# Fitting a minibinder to the putative nodulation protein NolR

This site on NolR mixes oily helical side chains with charged groups and exposed loop backbone. A binder must cover the oily surface while leaving the polar groups either a partner or access to water.

Target sequence: MANPVRLKILSIISNEEIRVSELGERLEISQSALSQHLSILREGGLVVTRREAQSIFYSTGHPGVLKLLRSLKDIYAVPMSE

Starting binder, 63 residues: MSEAERKAEEIIDELVELKRSGANPKMIEILIDITVDAFEKNGFSPSFIREFLRRIKRKLEKA

The two are predicted to dock like this:
Amino acid sequence: MANPVRLKILSIISNEEIRVSELGERLEISQSALSQHLSILREGGLVVTRREAQSIFYSTGHPGVLKLLRSLKDIYAVPMSE
Amino acid sequence: MSEAERKAEEIIDELVELKRSGANPKMIEILIDITVDAFEKNGFSPSFIREFLRRIKRKLEKA
């Protein structure tokens, strides 16, 4: 089953640093589901965290990841080829 | 070369560059998974996706 959630996460955090609670609201997924996806992304080094008081913020700053994300977004704009 | 094939080749080149720069192997695997998911979501054929996977794996082994 294809799951685009991790692409959506990376797309959002490539433009801004965001609280995990706000990210869950935007994606309309449970905190548990979001946590699982974020754990995978952290393990691969695709996201970084910053703790501020009782909030955890997520962002990505890896130049190679940002470049690849741009190319992936272009896939959604490419017509299907047969 | 179709636009889809051109974009796939660009993605392959970017992944190879990431590996050559010393990127975490898990990062590469996750990015491949995300790319395959994007192809599937946008209706690309299974044969297109299989060829993409064959090509990227071959190039990563050589990089």
């Amino acid at each position: 089953m294809a799951n685009p959630v991790r692409l959506k996460i990376l797309s959002i955090i490539s433009n801004e640093e965001i609280r995990v609670s706000e990210l869950g609201e935007r994606l309309e997924i449970s905190q548990s589901a979001l946590s699982q996806h974020l754990s995978i992304l952290r393990e691969g080094g695709l996201v970084v965290t910053r703790r501020e008081a009782q909030s955890i913020f997520y962002s990505t700053g890896h130049p190679g990841v940002l470049k690849l994300l741009r190319s992936l977004k272009d896939i959604y704009a490419v017509p299907m080829s047969e | 070369m179709s636009e889809a094939e051109r974009k796939a080749e660009e993605i392959i080149d970017e992944l190879v560059e990431l590996k050559r720069s010393g990127a975490n192997p898990k990062m590469i695997e996750i990015l491949i998974d995300i790319t395959v998911d994007a192809f599937e979501k946008n209706g690309f054929s299974p044969s297109f996706i299989r060829e993409f996977l064959r090509r990227i794996k071959r190039k990563l082994e050589k990089a």

All structures and binding effects here are computed predictions, not laboratory measurements. Each step mutates the best design so far. Mutated residues belong to the binder, and the residues they touch belong to the target.

## Step 1: tyrosine in place of Met27, alanine in place of Ile34, isoleucine in place of Asn42

Q: Met27 nestles among target Gly45, Leu46, His62 and Val65, Ile34 meets Arg6 and Leu7, and Asn42 meets Tyr76. What happens when these second-helix residues change?

A: The variant scores far below the start. No reliable bound arrangement emerges, so contacts cannot identify the cause.

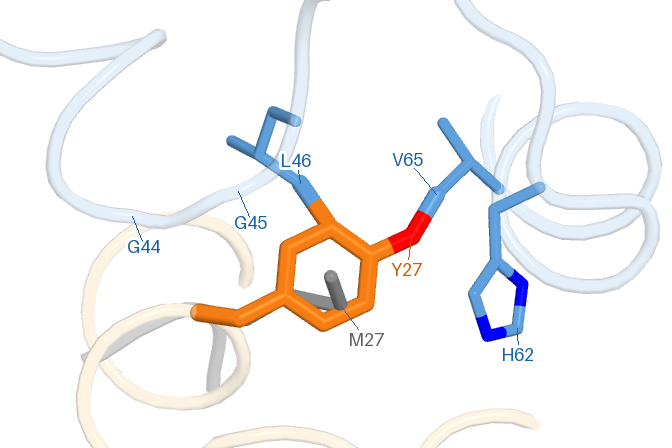
Tyrosine (orange, new) in place of Met27 (gray, old), near target Leu46, His62 and Val65 (blue). These views use one predicted model apiece and draw its polar contacts as dashes; a bond that most other predictions lack is treated as absent in the text.

## Step 2: tyrosine in place of Ala4, alanine in place of Ile30, methionine in place of Glu40

Q: Ala4 grazes target Val78, Ile30 rests against Ile40 and Leu46, and Glu40 has no lasting partner. How does this combination fare?

A: The modelled interaction gets weaker. Tyr4 hydrogen-bonds to the target backbone from Val78 to Met80, but Ala30 hardly reaches Leu46, a loss that may outweigh the gain.

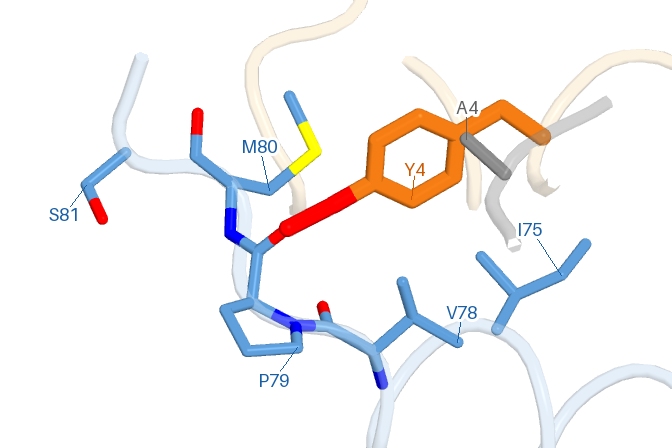
Tyrosine in place of Ala4, near target Val78, Pro79 and Met80.

## Step 3: phenylalanine in place of Met27

Q: Does a ring suit methionine's spot among target Gly45, Leu46, His62 and Val65?

A: It is expected to hurt. Phe27 keeps those neighbours and adds a backbone hydrogen bond with Gly44, so the contacts leave the decline unexplained. Flexible methionine may fit more comfortably.

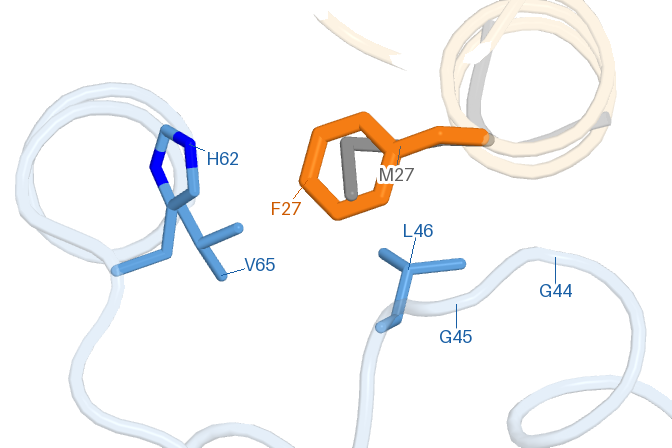
Phenylalanine in place of Met27, near target Gly44, Leu46 and His62.

## Step 4: leucine in place of Ile11

Q: Ile11, on the first helix, lies against target Leu68 and Ile75. Does its branching matter?

A: The score is essentially unchanged, and isoleucine stays. Leu11 also reaches Ser71 and Leu72, but the two oily isomers apparently serve equally well.

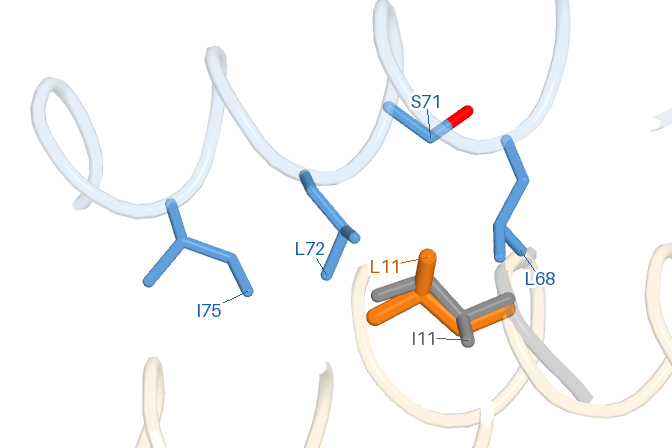
Leucine in place of Ile11, near target Leu68, Ser71, Leu72 and Ile75.

## Step 5: asparagine in place of Lys7, tyrosine in place of Ile11, tryptophan in place of Glu17, histidine in place of Asn24

Q: Lys7 and Glu17 form salt bridges with target Asp74 and Lys67 respectively, Ile11 meets Leu68 and Ile75, and Asn24 hydrogen-bonds to Glu43's backbone. What does replacing them do?

A: The result is inferior by the score. Asn7 bonds to Asp74's backbone and Tyr11 adds Ser71 and Leu72, but Trp17 and His24 only skim the target. The lost salt bridges may contribute.

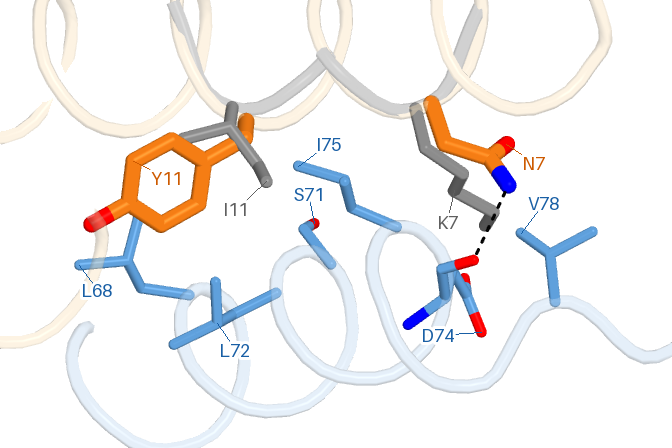
Tyrosine in place of Ile11 and asparagine in place of Lys7, near target Leu68, Asp74 and Ile75.

## Step 6: glycine in place of Ile30

Q: Ile30 covers target Ile40 and Leu46. What if its side chain goes?

A: The modelled interaction weakens. Gly30 merely brushes Leu46, and binder Lys26 stops packing against target Glu43. Lost oily contact and glycine's poor helix-forming tendency are plausible causes.

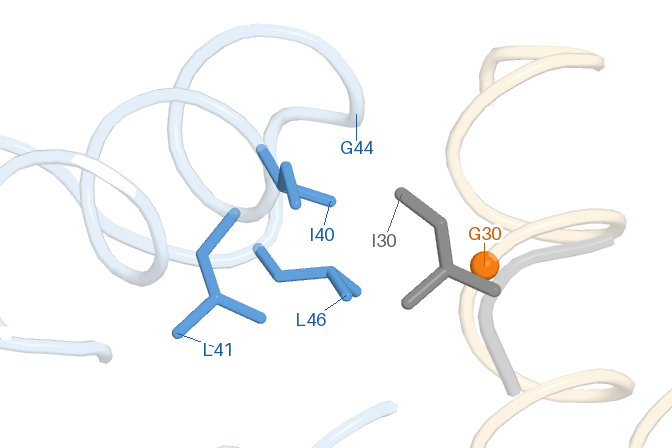
Glycine in place of Ile30, near target Ile40 and Leu46.

## Step 7: methionine in place of Asn24, glutamine in place of Leu31, histidine in place of Lys41, aspartate in place of Gly43

Q: Asn24 bonds to target Glu43, Leu31 contacts Leu46 and Leu68, Lys41 grazes Pro4, and Gly43 grazes Met80. What follows from changing them?

A: These mutations are expected to hurt greatly, and the binder's placement becomes uncertain. Polar glutamine between target leucines is one suspect.

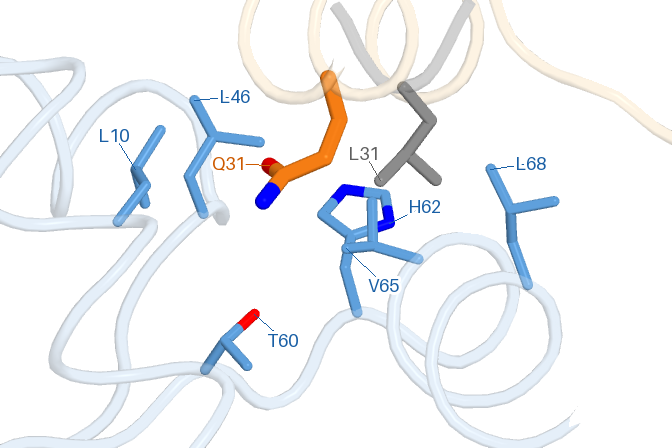
Glutamine in place of Leu31, near target Leu46, Val65 and Leu68.

## Step 8: arginine in place of Lys7, leucine in place of Met27 and Ala38, tryptophan in place of Glu40

Q: Lys7 pairs with target Asp74, Met27 sits by Leu46 and His62, Ala38 brushes Ile75 and Tyr76, and Glu40 lacks a steady partner. How does this set compare?

A: It scores far below the best design so far. With no dependable docking, the cause stays open.

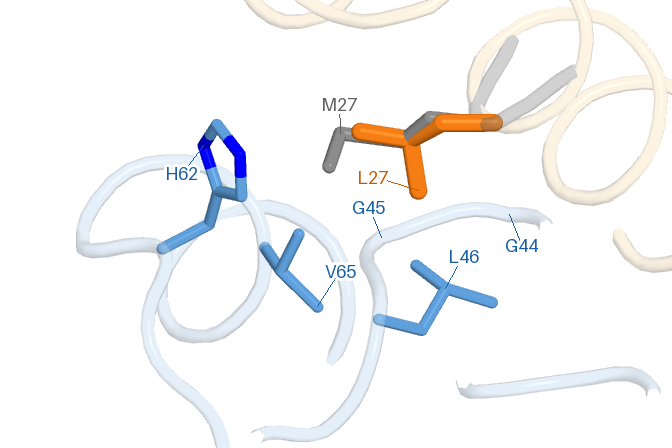
Leucine in place of Met27, near target Leu46, His62 and Val65.

## Step 9: methionine in place of Leu15

Q: Leu15, on the first helix, only just reaches target Leu68. What does a longer chain do?

A: The score stays about level, so leucine remains. Met15 settles against Leu68, apparently without net benefit.

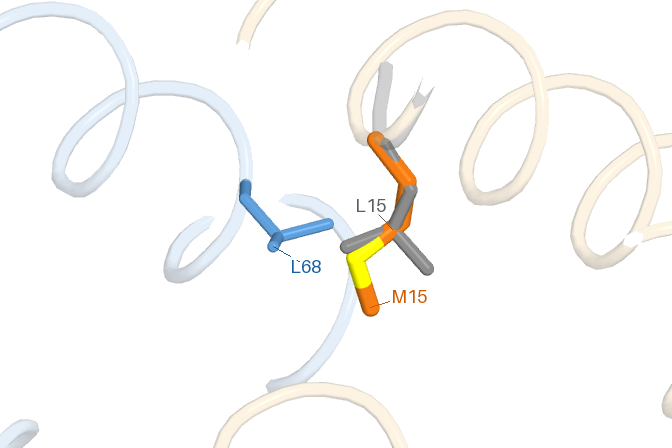
Methionine in place of Leu15, near target Leu68.

## Step 10: lysine in place of Glu3, isoleucine in place of Met27, phenylalanine in place of Leu31, serine in place of Ala38

Q: Met27 and Leu31 share target Leu46, while Glu3 skims Val78 and Ala38 skims Ile75 and Tyr76. How do their replacements fare?

A: They are far inferior by the score. The binder cannot be placed reliably, so crowding around target Leu46 is only a guess.

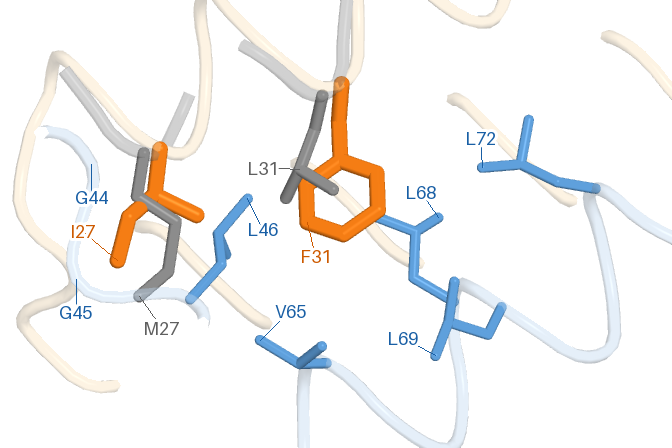
Isoleucine in place of Met27 and phenylalanine in place of Leu31, near target Leu46, Val65 and Leu68.

## Step 11: aspartate in place of Lys41

Q: Lys41, late in the second helix, lightly touches target Pro4. What does reversing its charge do?

A: The mutation is expected to help and is carried forward. Asp41 rests against Pro4 and hydrogen-bonds to Tyr76, probably because its short side chain positions a carboxylate by the tyrosine hydroxyl.

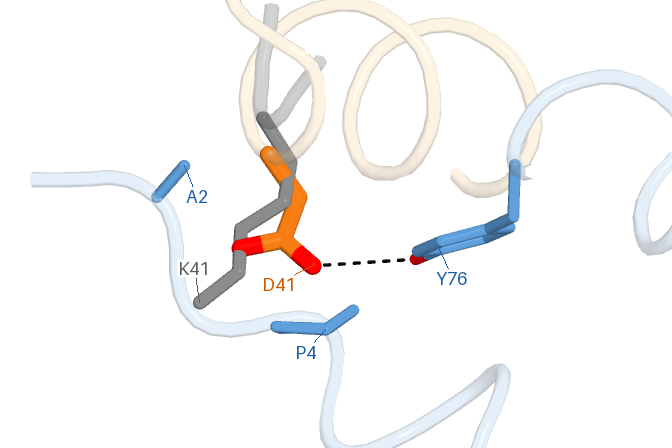
Aspartate in place of Lys41, near target Pro4 and Tyr76.

## Step 12: arginine in place of Glu10, aspartate in place of Glu14, alanine in place of Leu31

Q: Glu10 grazes target Ser71, Glu14 hydrogen-bonds to it while touching Lys67 and Leu68, and Leu31 meets Leu46 and Leu68. What is the net effect?

A: The modelled interaction gets stronger, and all three mutations stay. Arg10 takes over the salt bridge to target Asp74 from binder Lys7, which now bonds to Asp74's backbone. Asp14 preserves glutamate's contacts, while Ala31 scarcely reaches Leu68. The new pairing may help, but no mutation is tested alone.

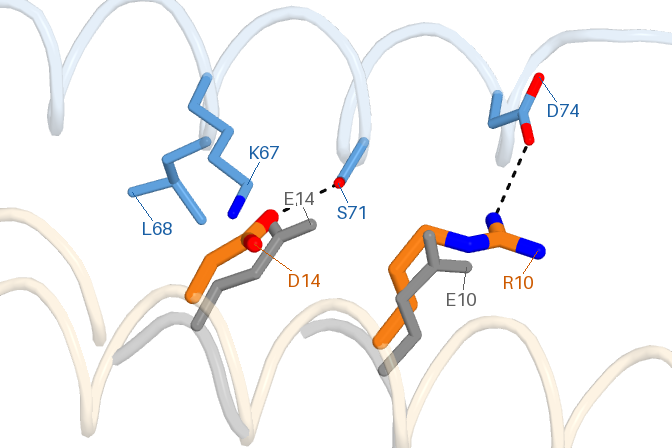
Aspartate in place of Glu14 and arginine in place of Glu10, near target Lys67, Ser71 and Asp74.

## Step 13: histidine in place of Glu17, proline in place of Ser21, glutamine in place of Met27, glutamate in place of Asp37

Q: Glu17 pairs with target Lys67 and Asp37 with Arg6, Ser21 brushes His62, and Met27 touches Gly44, Gly45, Leu46 and His62. Where does this variant land?

A: It scores below the best design so far. Gln27 hydrogen-bonds to His62 and both glycine backbones, and Glu37 keeps its bridge, but His17 and Pro21 find no steady partner. Burying an amide or putting proline in a helix may be costly.

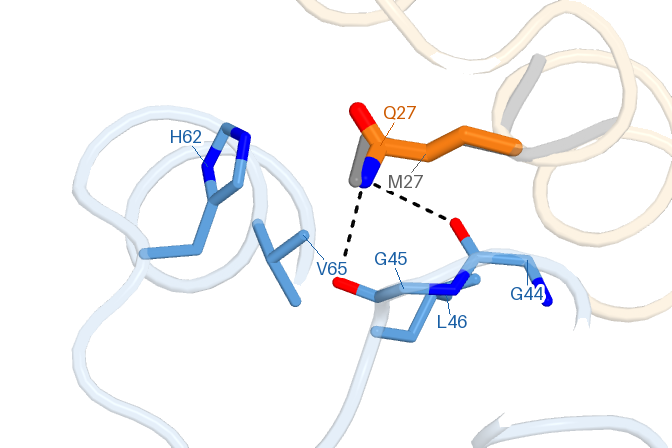
Glutamine in place of Met27, near target Gly44, Gly45 and His62.

## Step 14: arginine in place of Ile30, glutamate in place of Asp33, phenylalanine in place of Ile34

Q: Ile30 covers target Ile40 and Leu46, Asp33 grazes Arg6, and Ile34 meets Arg6 and Leu7. Do larger residues suit?

A: The modelled interaction gets much weaker. Phe34 adds Leu10, Leu41 and Leu46, but Arg30 lays a charged side chain on isoleucine's oily partners, and binder Asp37 loses its bridge to target Arg6. Either could contribute.

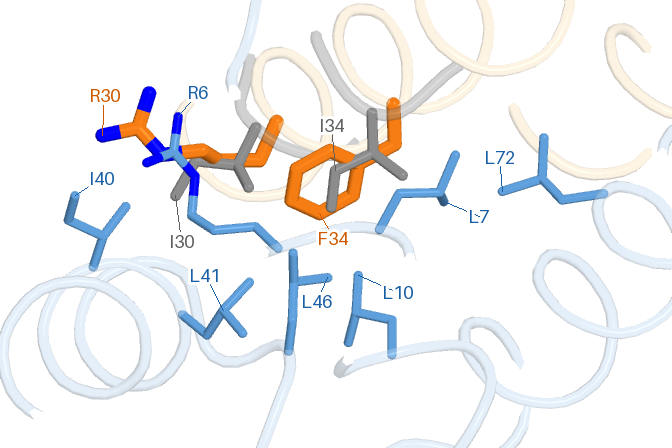
Phenylalanine in place of Ile34 and arginine in place of Ile30, near target Arg6, Ile40 and Leu46.

## Step 15: phenylalanine in place of Ile11, leucine in place of Lys26, valine in place of Asn42

Q: Ile11 now touches target Ser71, Leu72 and Ile75, Lys26 meets Glu43 and Gly44, and Asn42 meets Ile75 and Tyr76. How do these nonpolar replacements perform?

A: They are expected to hurt badly. Phe11 adds Leu68, Leu26 keeps lysine's neighbours, and Val42 loses Ile75. Ring bulk, or removing positive charge beside target Glu43, may be responsible.

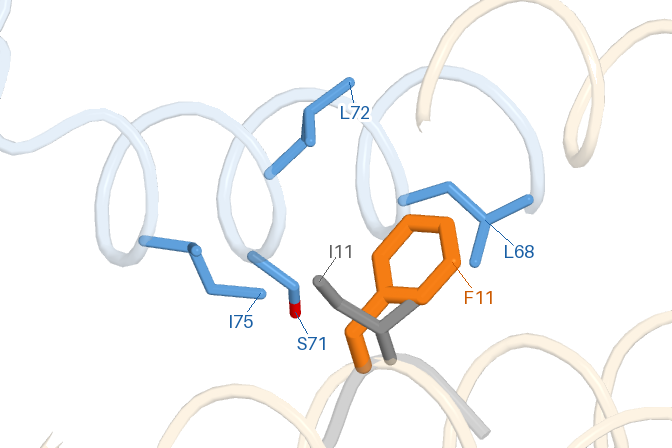
Phenylalanine in place of Ile11, near target Leu68, Leu72 and Ile75.

## Step 16: arginine in place of Ser21, valine in place of Ile30 and Ala38, leucine in place of Phe44

Q: Ser21 brushes target His62, Ile30 covers Ile40 and Leu46, and loop residue Phe44 meets Ile75. Ala38 skims Leu7, Leu72, Ile75 and Tyr76. What does resizing them do?

A: The variant is superior by the score and becomes the best design so far. Val38 fits against Pro4, Leu72, Ile75 and Tyr76, Leu44 reaches Met80 and Glu82, Val30 keeps both partners, and Arg21 has no steady one. Val38 plausibly fills spare room, though its share is unknown.

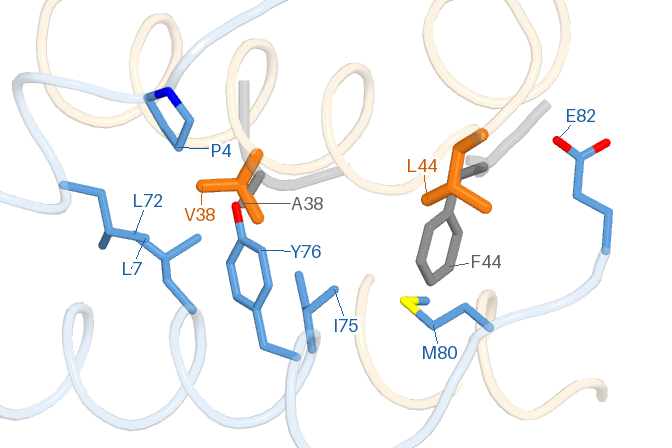
Valine in place of Ala38 and leucine in place of Phe44, near target Pro4, Ile75, Tyr76 and Met80.

## Step 17: tyrosine in place of Asp14, alanine in place of Asp37, methionine in place of Asp41

Q: Asp14 hydrogen-bonds to target Ser71, Asp37 pairs with Arg6, and Asp41 bonds to Tyr76. What happens without these carboxylates?

A: The design scores far below its parent. The binder shifts, with Tyr14 bonding to Gly64's backbone and Met41 touching Leu7 and Pro79. Together, the aspartates probably help hold it in register.

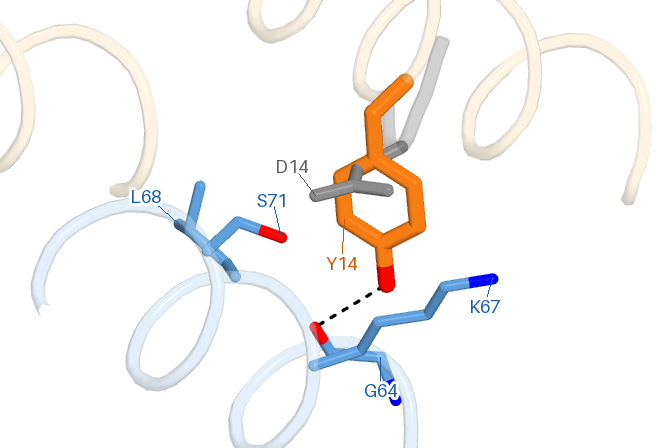
Tyrosine in place of Asp14, near target Gly64, Lys67 and Ser71.

## What the target wants

The overall best design carries the mutations from steps 11, 12 and 16. It scores far above the start, with a confidently predicted interface.

Final sequence: MSEAERKAERIIDDLVELKRRGANPKMIEVAIDITVDVFEDNGLSPSFIREFLRRIKRKLEKA

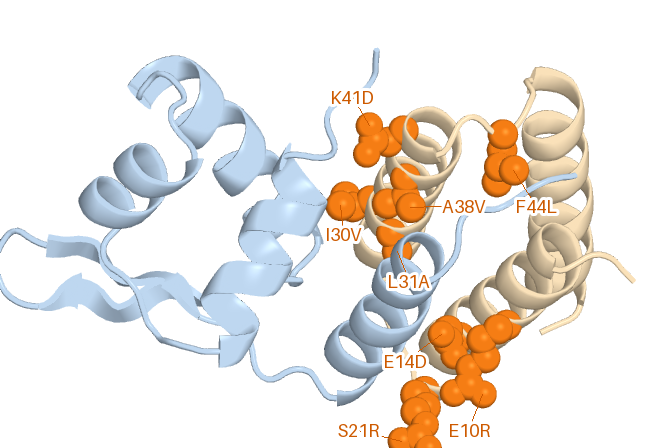
The final complex, with the target pale blue, the binder pale orange and side chains that differ from the start as orange spheres.

The predictions favor a core of moderately sized nonpolar side chains. On the binder, that means isoleucine or leucine at 11 and valine at 38 against target Leu72 and Ile75, methionine at 27 by target Leu46 and His62, and isoleucine or valine at 30 over target Ile40 and Leu46.

Around this core they favor matched polar groups: binder Asp14, Asp37 and Asp41 facing target Ser71, Arg6 and Tyr76 respectively, and positive charge at binder position 7 or 10 near target Asp74.

They disfavor phenylalanine at binder position 27 and glycine at 30. Other replacements for Met27, rings at 11, alanine or arginine at 30 and removal of the aspartates also fare poorly, though only combinations test them. Extra contacts alone do not ensure stronger predicted binding.